Nanobody substitutions against an Alicyclobacillus DUF4406 domain-containing protein

The surface this nanobody covers on the DUF4406 domain-containing protein from Alicyclobacillus has two neighboring parts: the glutamine-bearing end of a helix, and a strand that runs into the C-terminal tail. All structures and binding changes here come from computation rather than measurement.

Target: MKVYISGPMSGLPEYNFPAFFRAADAIRQQGDEPINPAEGAPEGWTWEQYMRRALRMLLDADAVVMLPGWQQSQGARLEYVIAQQLGMPTTFLEDGR

Starting nanobody: QVQLVESGGGLVQAGGSLTLSCVASGRTDSINSMGWFRQAPGKEREFVAAIDLIRGTTNYADSVKGRFTISRDDAKNTVYLQMNSLKPEETAVYYCAAIVFLLYGGITYMILYWGQGTQVTVSS

This is the structural model for those sequences.
């Protein structure tokens, strides 16, 4: 199954990329294929260009994993709404204590 | 609610073998999968191998296929990583990870637990 990773990037250290790569690894541990928007991200794009790229990747997925803090991200909230309207299975990632 | 303890790391010559162990405790009946990751100095943590504890299927990073084997002993709540034909570039801290899925209020959560890590050093 192809699984898109959605979560906050802008305004976070390293654009929160480490969290995206950890989620990709969790998806691989489950035997699925991660679609990771942090992987191969171009430099110097506008928010709208990054969002268009992200939405194309989302539509190529079968399911979505939401990273912690997604509720505070305009992009992740948009991705969540789209995933829900398309009936895409959605799982919320958390770190255990 | 899940604790993971790795052991079995150490120093080994290139071409040698080593077995890592990860013992799970706490709410171990809820664990869906266990796996191994590694982090070499100056690099990102990377996936190595995993076992689905429900279906029994395994998967491996391409770089270790045919040389590493993940297995389990359910009676001991333990997962093993047998590493053969070790290379110097496989020097890293190896981490055990467990995934728990929880359904709460109609929402599915994926909870990721990590161990403390065990050092593996492969000398030339």
């Amino acid at each position: 199954m192809k699984v898109y990773i959605s979560g906050p990037m802008s305004g976070l250290p390293e654009y929160n990329f480490p969290a995206f790569f950890r989620a990709a690894d969790a998806i691989r541990q489950q035997g699925d294929e991660p679609i990771n928007p942090a992987e191969g991200a171009p430099e110097g794009w506008t928010w709208e260009q990054y969002m268009r790229r992200a939405l194309r990747m989302l539509l190529d997925a079968d399911a979505v994993v939401m990273l912690p803090g997604w509720q505070q991200s305009q992009g992740a909230r948009l991705e969540y709404v789209i995933a829900q309207q398309l009936g895409m299975p959605t799982t919320f990632l958390e770190d255990g204590r | 609610q899940v604790q993971l303890v790795e052991s079995g790391g150490g120093l080994v010559q290139a071409g040698g073998s080593l077995t890592l162990s990860c013992v799970a405790s706490g709410r171990t009946d809820s664990i869906n999968s266990m796996g191994w990751f590694r982090q070499a100095p100056g690099k990102e943590r990377e996936f190595v191998a995993a076992i689905d504890l429900i279906r029994g299927t395994t998967n491996y990073a391409d770089s270790v296929k045919g040389r590493f084997t993940i297995s389990r002993d359910d009676a001991k709540n333990t997962v093993y990583l047998q590493m053969n034909s070790l290379k110097p570039e496989e020097t890293a801290v190896y981490y055990c990870a467990a995934i728990v899925f929880l359904l709460y209020g109609g929402i599915t959560y994926m909870i990721l637990y990590w161990g403390q890590g065990t050092q593996v050093t492969v000398s030339s």

Numbering is sequential along each chain and follows no antibody scheme. At the start, the binder's CDR1, CDR2, CDR3 and framework gather around target Q29 and Q30, while part of CDR3 pairs backbone to backbone with target F92, E94 and G96. Substitutions are always in the binder, and each variant is compared with the working design, meaning the best one so far.

1. The first variant combines S33T and L112K. S33 in CDR1 hydrogen-bonds to target Q29 and Q30, and L112 in CDR3 pairs its backbone with target E94 and G96. Introduced into the working design, they produce a large predicted loss in binding. No reliable bound arrangement emerges. Threonine's extra methyl may crowd the glutamines, but the two effects cannot be separated.

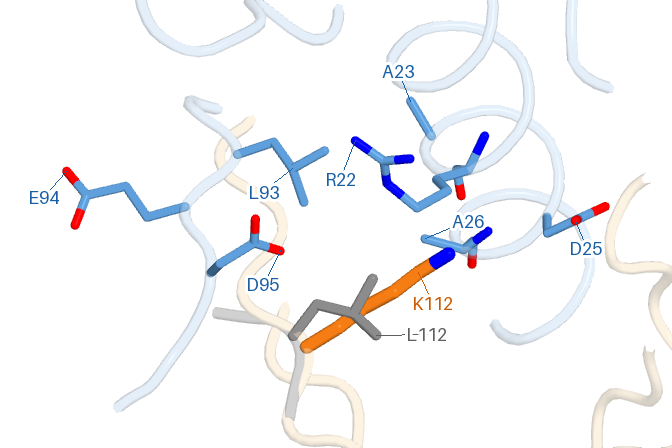
L112K near target R22, D25, A26 and E94, with the old side chain gray, the new one orange and target residues blue. In every panel, a dashed line is a polar contact in that particular model; the discussion ignores those that don't recur across predictions.

2. Next come A97V, T108F and Y113M, all in CDR3. The backbones of A97 and T108 bond to target Q29 and F92 respectively, and Y113 rests against target G96. If these are applied, binding is expected to fall sharply. The model cannot place the binder with confidence. A branched valine might disturb the fit around Q29, though any of the three could be responsible.

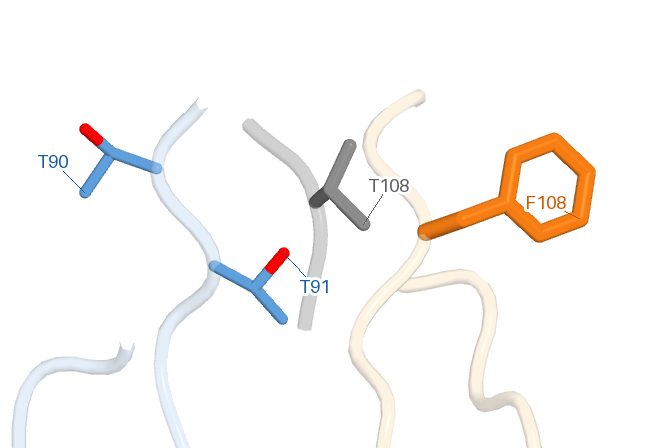
T108F beside target T90 and T91.

3. I99L and Y113L alter CDR3, where I99 lies against target A26, Q29 and Q30, and Y113 against target G96. What this variant does to predicted binding is reduce it greatly. Its position on the target is uncertain. Leucine branches farther from the backbone than isoleucine and may fit the helix less well, but the lost tyrosine ring could also matter.

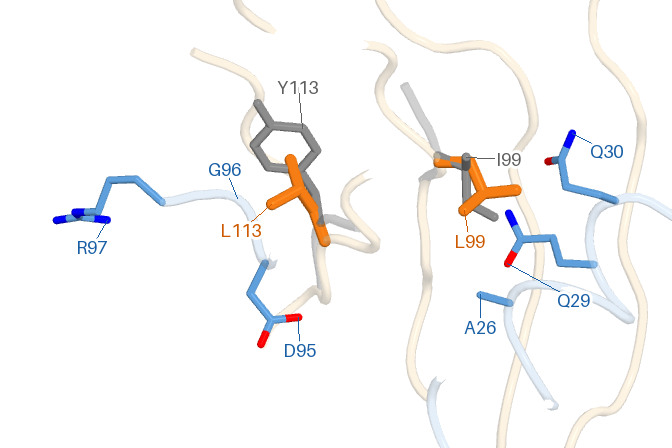
I99L and Y113L with target A26, Q29, Q30 and G96.

4. A98Q and M110H also sit in CDR3. A98 only grazes target Q29, whereas M110 contacts target T91 and L93 and pairs its backbone with target F92 and E94. Predicted binding after these substitutions: much weaker. No dependable complex forms in the model. A polar histidine plausibly suits the surface by L93 poorly, and glutamine needs far more room than alanine.

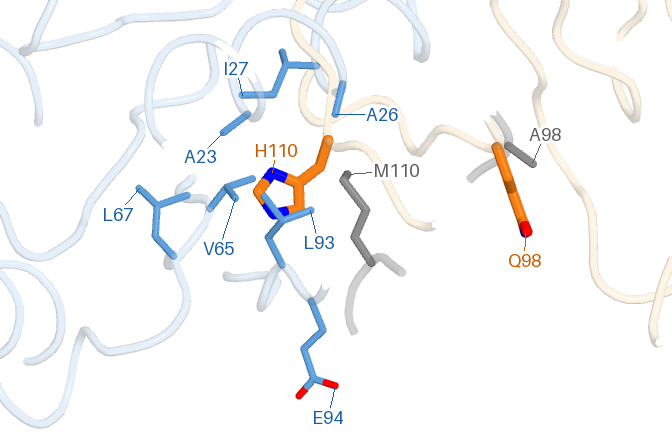
M110H and A98Q with target A26, I27, V65 and L93.

5. This variant pairs N59I in CDR2 with T108N in CDR3. N59 brushes target R28, Q29 and G31, and T108 shares backbone hydrogen bonding with target F92. Together they produce a steep drop in computed binding, with no trustworthy pose. Asparagine favors strand geometry less than threonine does, which could loosen the pairing, although N59I is not cleared.

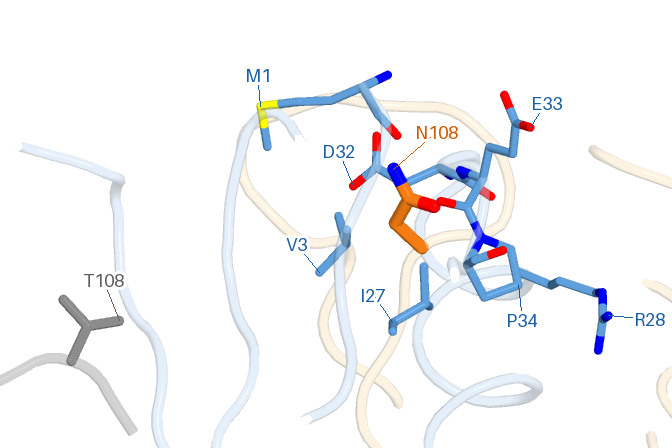
T108N in a view that includes target R28, D32 and E33.

6. S33D and F101W change residues facing the helix end: S33 bonds to target Q29 and Q30, and F101 in CDR3 leans on Q30. With both applied, binding is predicted to go down a long way. The binder finds no convincing placement. Both side chains grow, and aspartate cannot donate a hydrogen bond as serine does, so crowding or mismatched bonding may be involved.

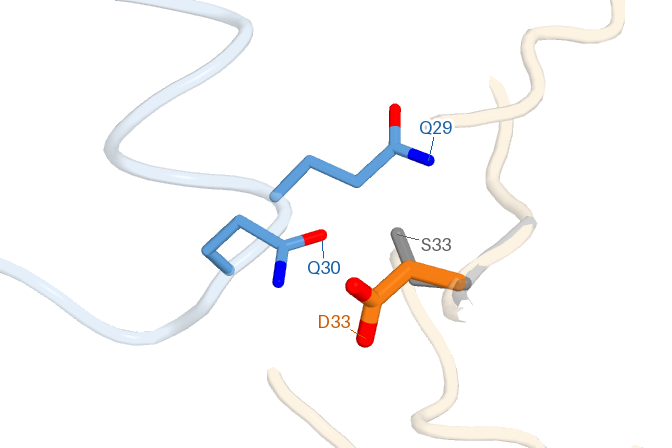
S33D next to target Q29 and Q30.

7. D52N in CDR2 comes with Y104R and I111K in CDR3. Neither D52 nor Y104 has a steady target contact, and I111 lies against target E94. The variant's predicted effect is to improve binding greatly. R104 and K111 now form salt bridges with E94, and N52 bonds to the backbone of target Q30. Among unchanged binder residues, R55 gains a bond to that backbone and a salt bridge with target D32, and M110 reaches target V65. Removing a negative charge and adding positive ones probably suits these acidic surroundings, though the credit is shared. All three substitutions enter the working design.

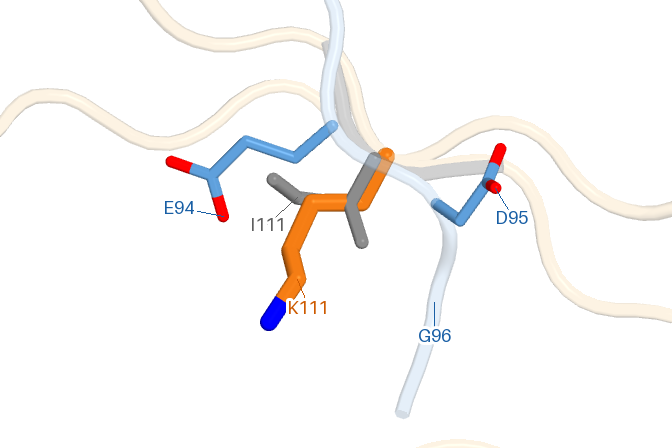
I111K beside target E94, D95 and G96.

8. Next are N32F and A97S. Binder N32 in CDR1 hydrogen-bonds to target Q30, and the backbone of A97 bonds to target Q29. Computed binding afterward: greatly reduced. F32 touches Q30 without bonding to it, while S97 still bonds to Q29. M110 gains contact with target A26, but N52 and R55 lose their bonds to the Q30 backbone, and the bridge from R55 to target D32 disappears. The polar network around Q30 seems to be disrupted as a whole.

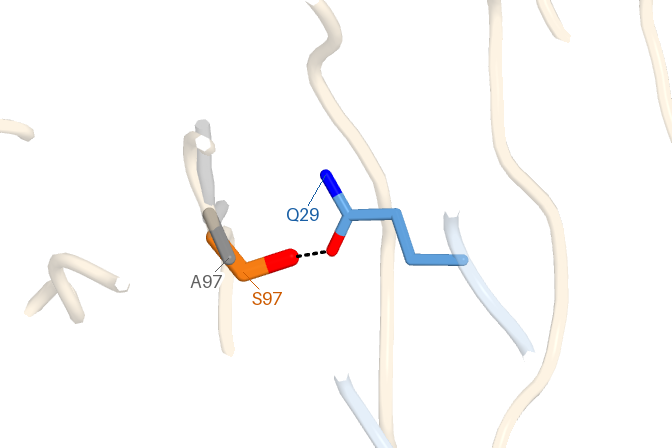
A97S beside target Q29.

9. R55N, I99P and T108K are tried together. R55 engages target D32 and the Q30 backbone, I99 covers target A26, Q29 and Q30, and T108 pairs with target F92. In the working design they produce a large loss in modelled binding, and no pose is credible. Proline removes a backbone NH and could distort CDR3, which makes it a suspect without excluding the others.

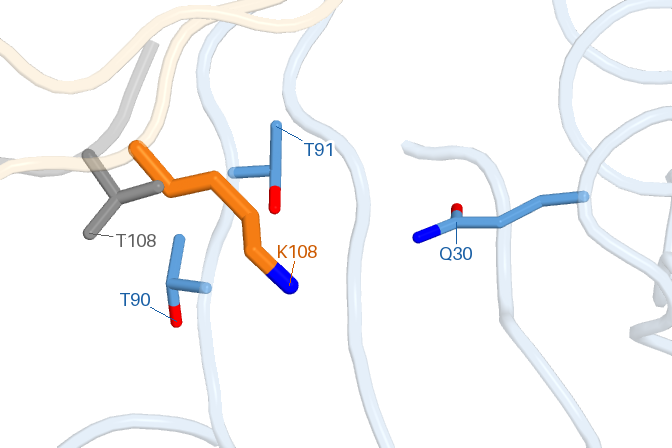
T108K with target Q30, T90 and T91.

10. This variant carries F101L and Y113Q. F101 now contacts target Q30 and T91, while Y113 just skims target R97. If both are applied, predicted binding goes down sharply. L101 has no steady contact, Q113 still skims R97, and M110 lets go of target V65. The ring's packing at position 101 is gone, but that need not be the cause, since Y113 might support the binder's own loop.

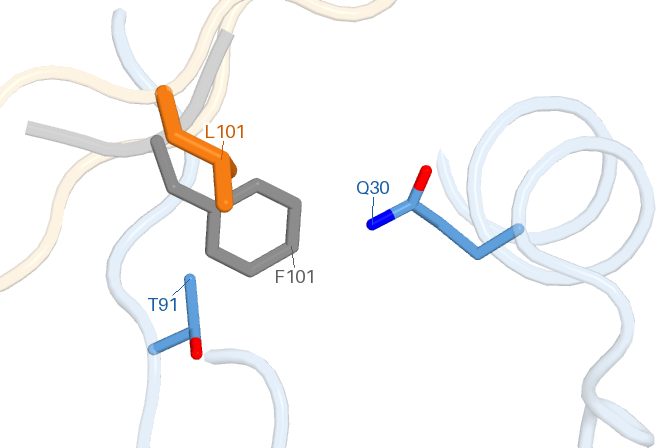
F101L near target Q30 and T91.

11. S33T returns, this time with G35N, also in CDR1. S33 bonds to target Q29 and Q30, and G35 only brushes Q29. What this does to expected binding is weaken it severely. The bound arrangement is unresolved. Both substitutions add bulk near Q29, and the repeated loss with S33T hints that space there is tight.

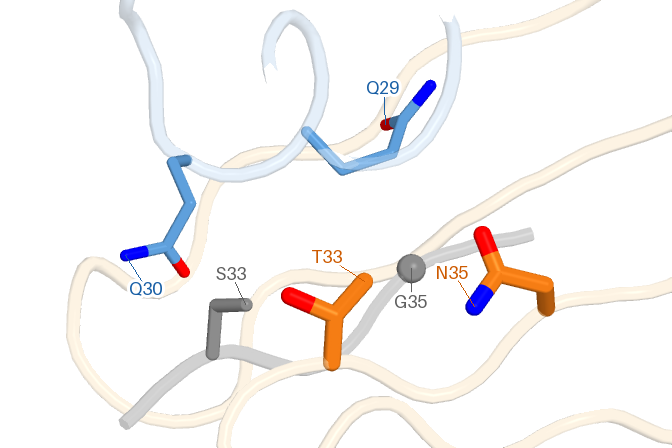
S33T and G35N beside target Q29 and Q30.

12. T108M and L112R change CDR3 residues whose backbones pair with target F92 and G96 respectively. Predicted binding after the pair: improved. M108 keeps the pairing with F92. R112 trades the G96 pairing for hydrogen bonds to the backbones of target R22 and R97, and lies against target A26. Arginine's reach and hydrogen-bonding tip may help link the helix and tail, though it is not tested alone. Both substitutions join the working design.

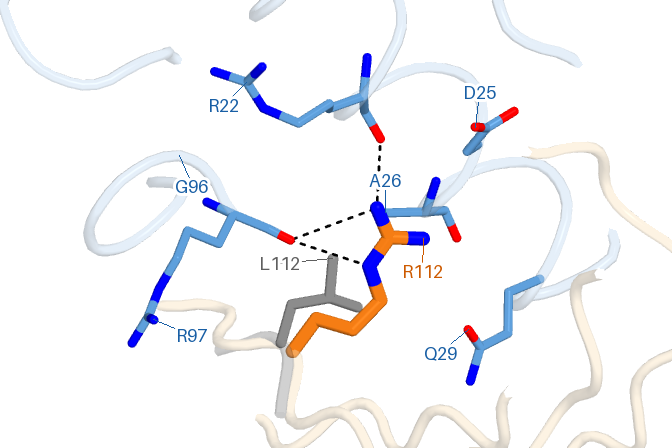
L112R among target R22, D25, A26 and R97.

13. Now F101Y is combined with R112D. F101 touches target Q30 and T91, and R112 contacts target R22, A26 and R97. Introducing them produces a large predicted fall in binding, leaving no reliable model of the complex. Aspartate is short, cannot donate arginine's hydrogen bonds and may be repelled by target D25. The added hydroxyl at 101 could contribute too.

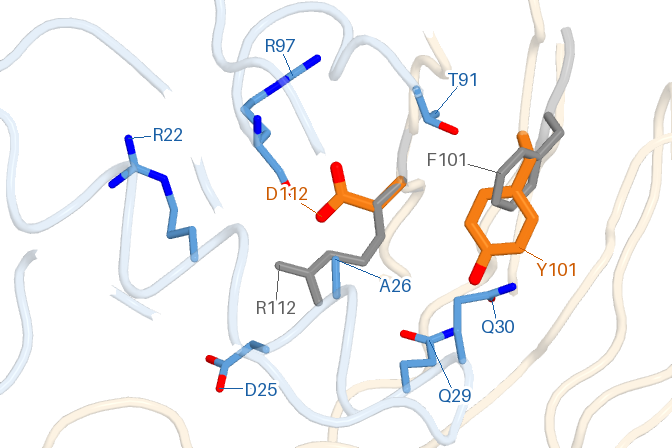
R112D and F101Y with target R22, D25, Q30 and T91.

14. G35N, F101G and Y109F come next. G35 grazes target Q29, F101 contacts target Q30 and T91, and Y109 in CDR3 rests on target F92. With these applied, binding is expected to drop steeply. The binder cannot be positioned with any certainty. G35N appears in a second loss, consistent with crowding, but glycine at 101 might also make the loop too flexible.

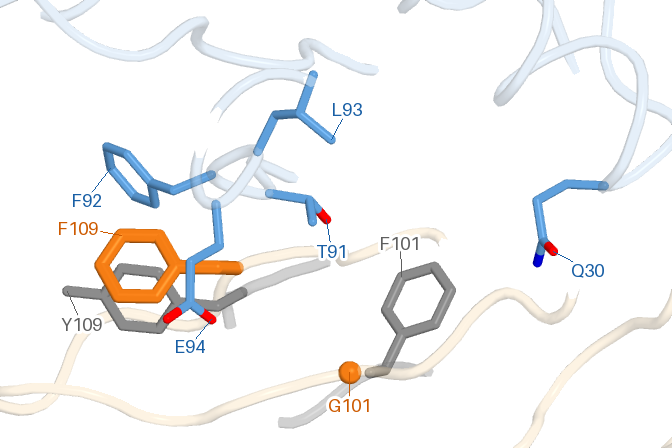
Y109F and F101G with target Q30, T91, F92 and E94.

15. F101L is tried again, now with R104H. F101 lies against target Q30 and T91, and R104 forms a salt bridge with target E94. What this variant does to predicted binding is essentially nothing. L101 just brushes Q30, H104 has no steady contact, and M110 exchanges target V65 for T91. Apparently neither the ring nor this salt bridge is essential here. That casts suspicion on Y113Q in variant 10, although the background has since changed. The working design stays as it is.

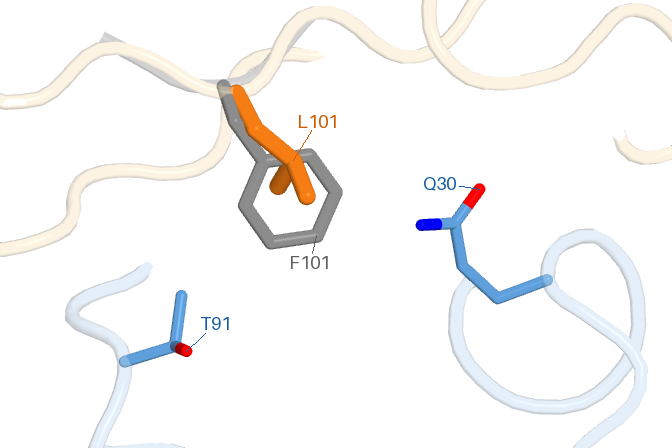
F101L beside target Q30 and T91.

16. Here F101L accompanies L102R in CDR3. F101 contacts target Q30 and T91, while L102 only skims target E94. Modelled binding after these substitutions: stronger. R102 forms a salt bridge with E94, and L101 lightly touches Q30 and T91. Binder Y109 gains contact with E94, and M110 again swaps target V65 for T91. Since F101L brings no gain in its other pairings, the new positive charge is the likelier cause. Both are carried forward.

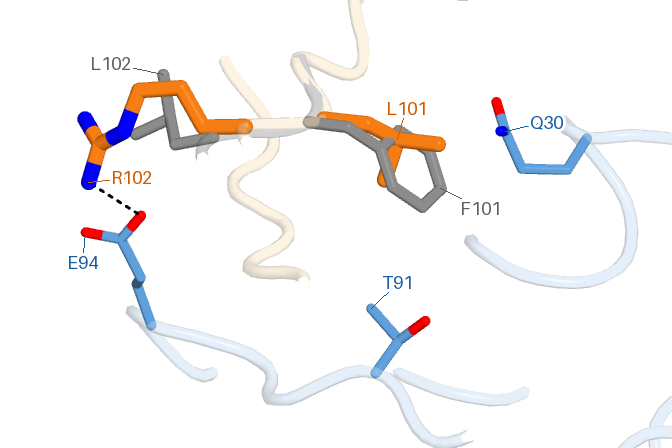
F101L and L102R with target Q30, T91 and E94.

17. M108T restores the original threonine, alongside M110L. M108 touches target T91 and pairs with F92, while M110 touches target T91 and L93 and pairs with F92 and E94. Introduced into the working design, they produce no net change in predicted binding. All those contacts persist, suggesting that backbone pairing and a nonpolar residue at 110 matter more than methionine itself. This also points toward L112R as the useful part of variant 12. Neither substitution is kept.

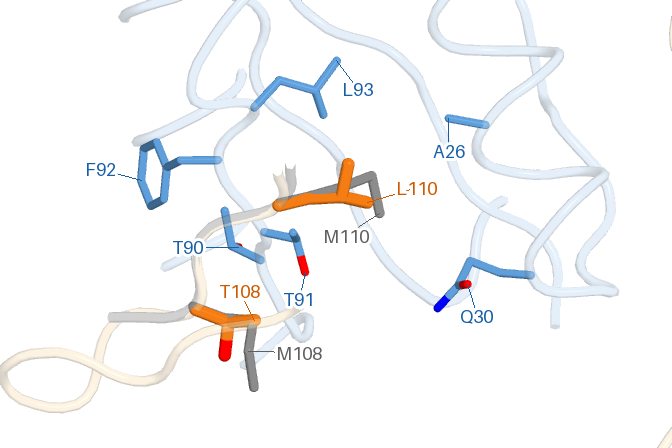
M110L and M108T along target T91, F92 and L93.

18. S33H, N52Q and R112Q are combined. S33 bonds to target Q29 and Q30, N52 to the Q30 backbone, and R112 to the backbone of target R22 while lying against A26. If all three are applied, computed binding goes down heavily. No well-defined complex results. Histidine may be too large at 33, and glutamine at 112 lacks arginine's reach and charge, but no single cause is isolated.

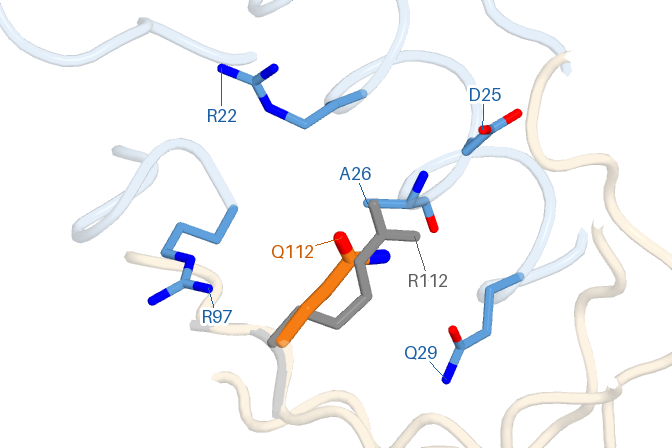
R112Q near target R22, D25, A26 and R97.

19. N32S and N52R replace binder asparagines that bond to target Q30, N52 reaching its backbone. Their predicted effect on binding is essentially nil. S32 keeps a bond to Q30, and R52 bonds to the backbone of target Q29 while lying against Q30. R55 loses its links to target Q30 and D32, so the new arginine may be compensating for it. The working design is unchanged.

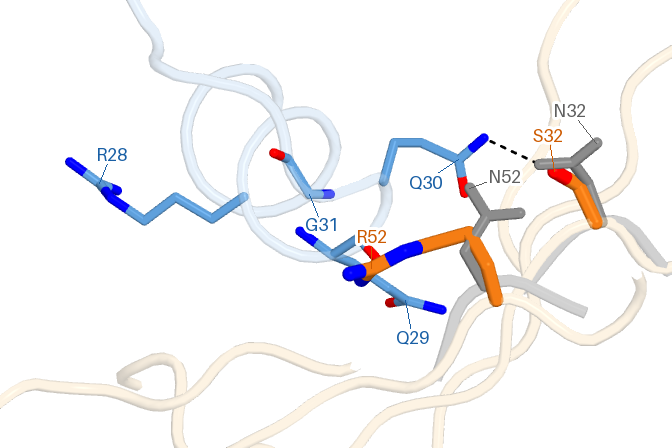
N52R and N32S with target R28, Q29, Q30 and G31.

The best design overall is variant 16, which carries D52N, F101L, L102R, Y104R, T108M, I111K and L112R. It is predicted to bind far better than the start, and its interface is modelled with confidence.

Final nanobody: QVQLVESGGGLVQAGGSLTLSCVASGRTDSINSMGWFRQAPGKEREFVAAINLIRGTTNYADSVKGRFTISRDDAKNTVYLQMNSLKPEETAVYYCAAIVLRLRGGIMYMKRYWGQGTQVTVSS

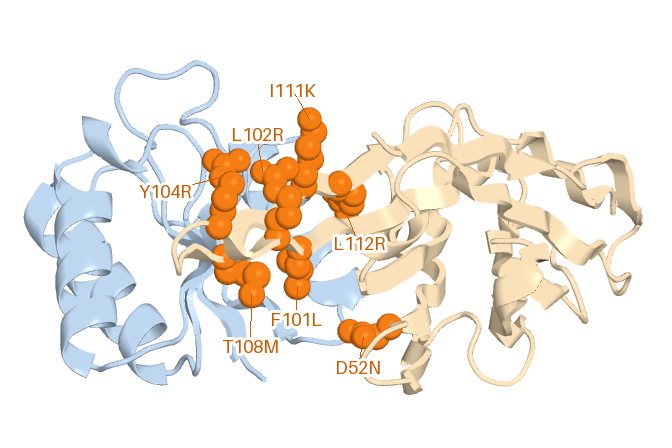
The whole final complex, with the target pale blue, the binder pale orange and side chains that differ from the start as orange spheres.

At the helix end, the predictions favor a close, polar fit around target Q29 and Q30. That means a small hydrogen-bonding residue at binder 32 (asparagine or serine), serine at 33 and a hydrogen-bond donor at 52, with R55 able to reach target D32. Binder F37, A50, A97 and I99 complete the fit. Every variant that alters S33, G35, A97, I99 or Y113 is predicted to bind much worse, though always with other substitutions present, so leaving these alone is the cautious choice.

Along the strand, the predictions favor keeping the backbones of binder 108 and 110 paired with target F92 and E94, with I107 and Y109 against F92. Threonine or methionine serves at 108, and methionine or leucine at 110. Aromatic or strongly polar replacements at these two positions appear only in variants with predicted losses.

The predictions also favor positive charge near target E94. In the final model R102 supplies the salt bridge, while R104 and K111 are no longer among the main contacts. At binder 112 they favor arginine, lying against target A26 and bonding to the R22 backbone. The things to avoid appear to be added negative charge facing this site, extra bulk around the two target glutamines, and anything likely to distort the CDR3 backbone.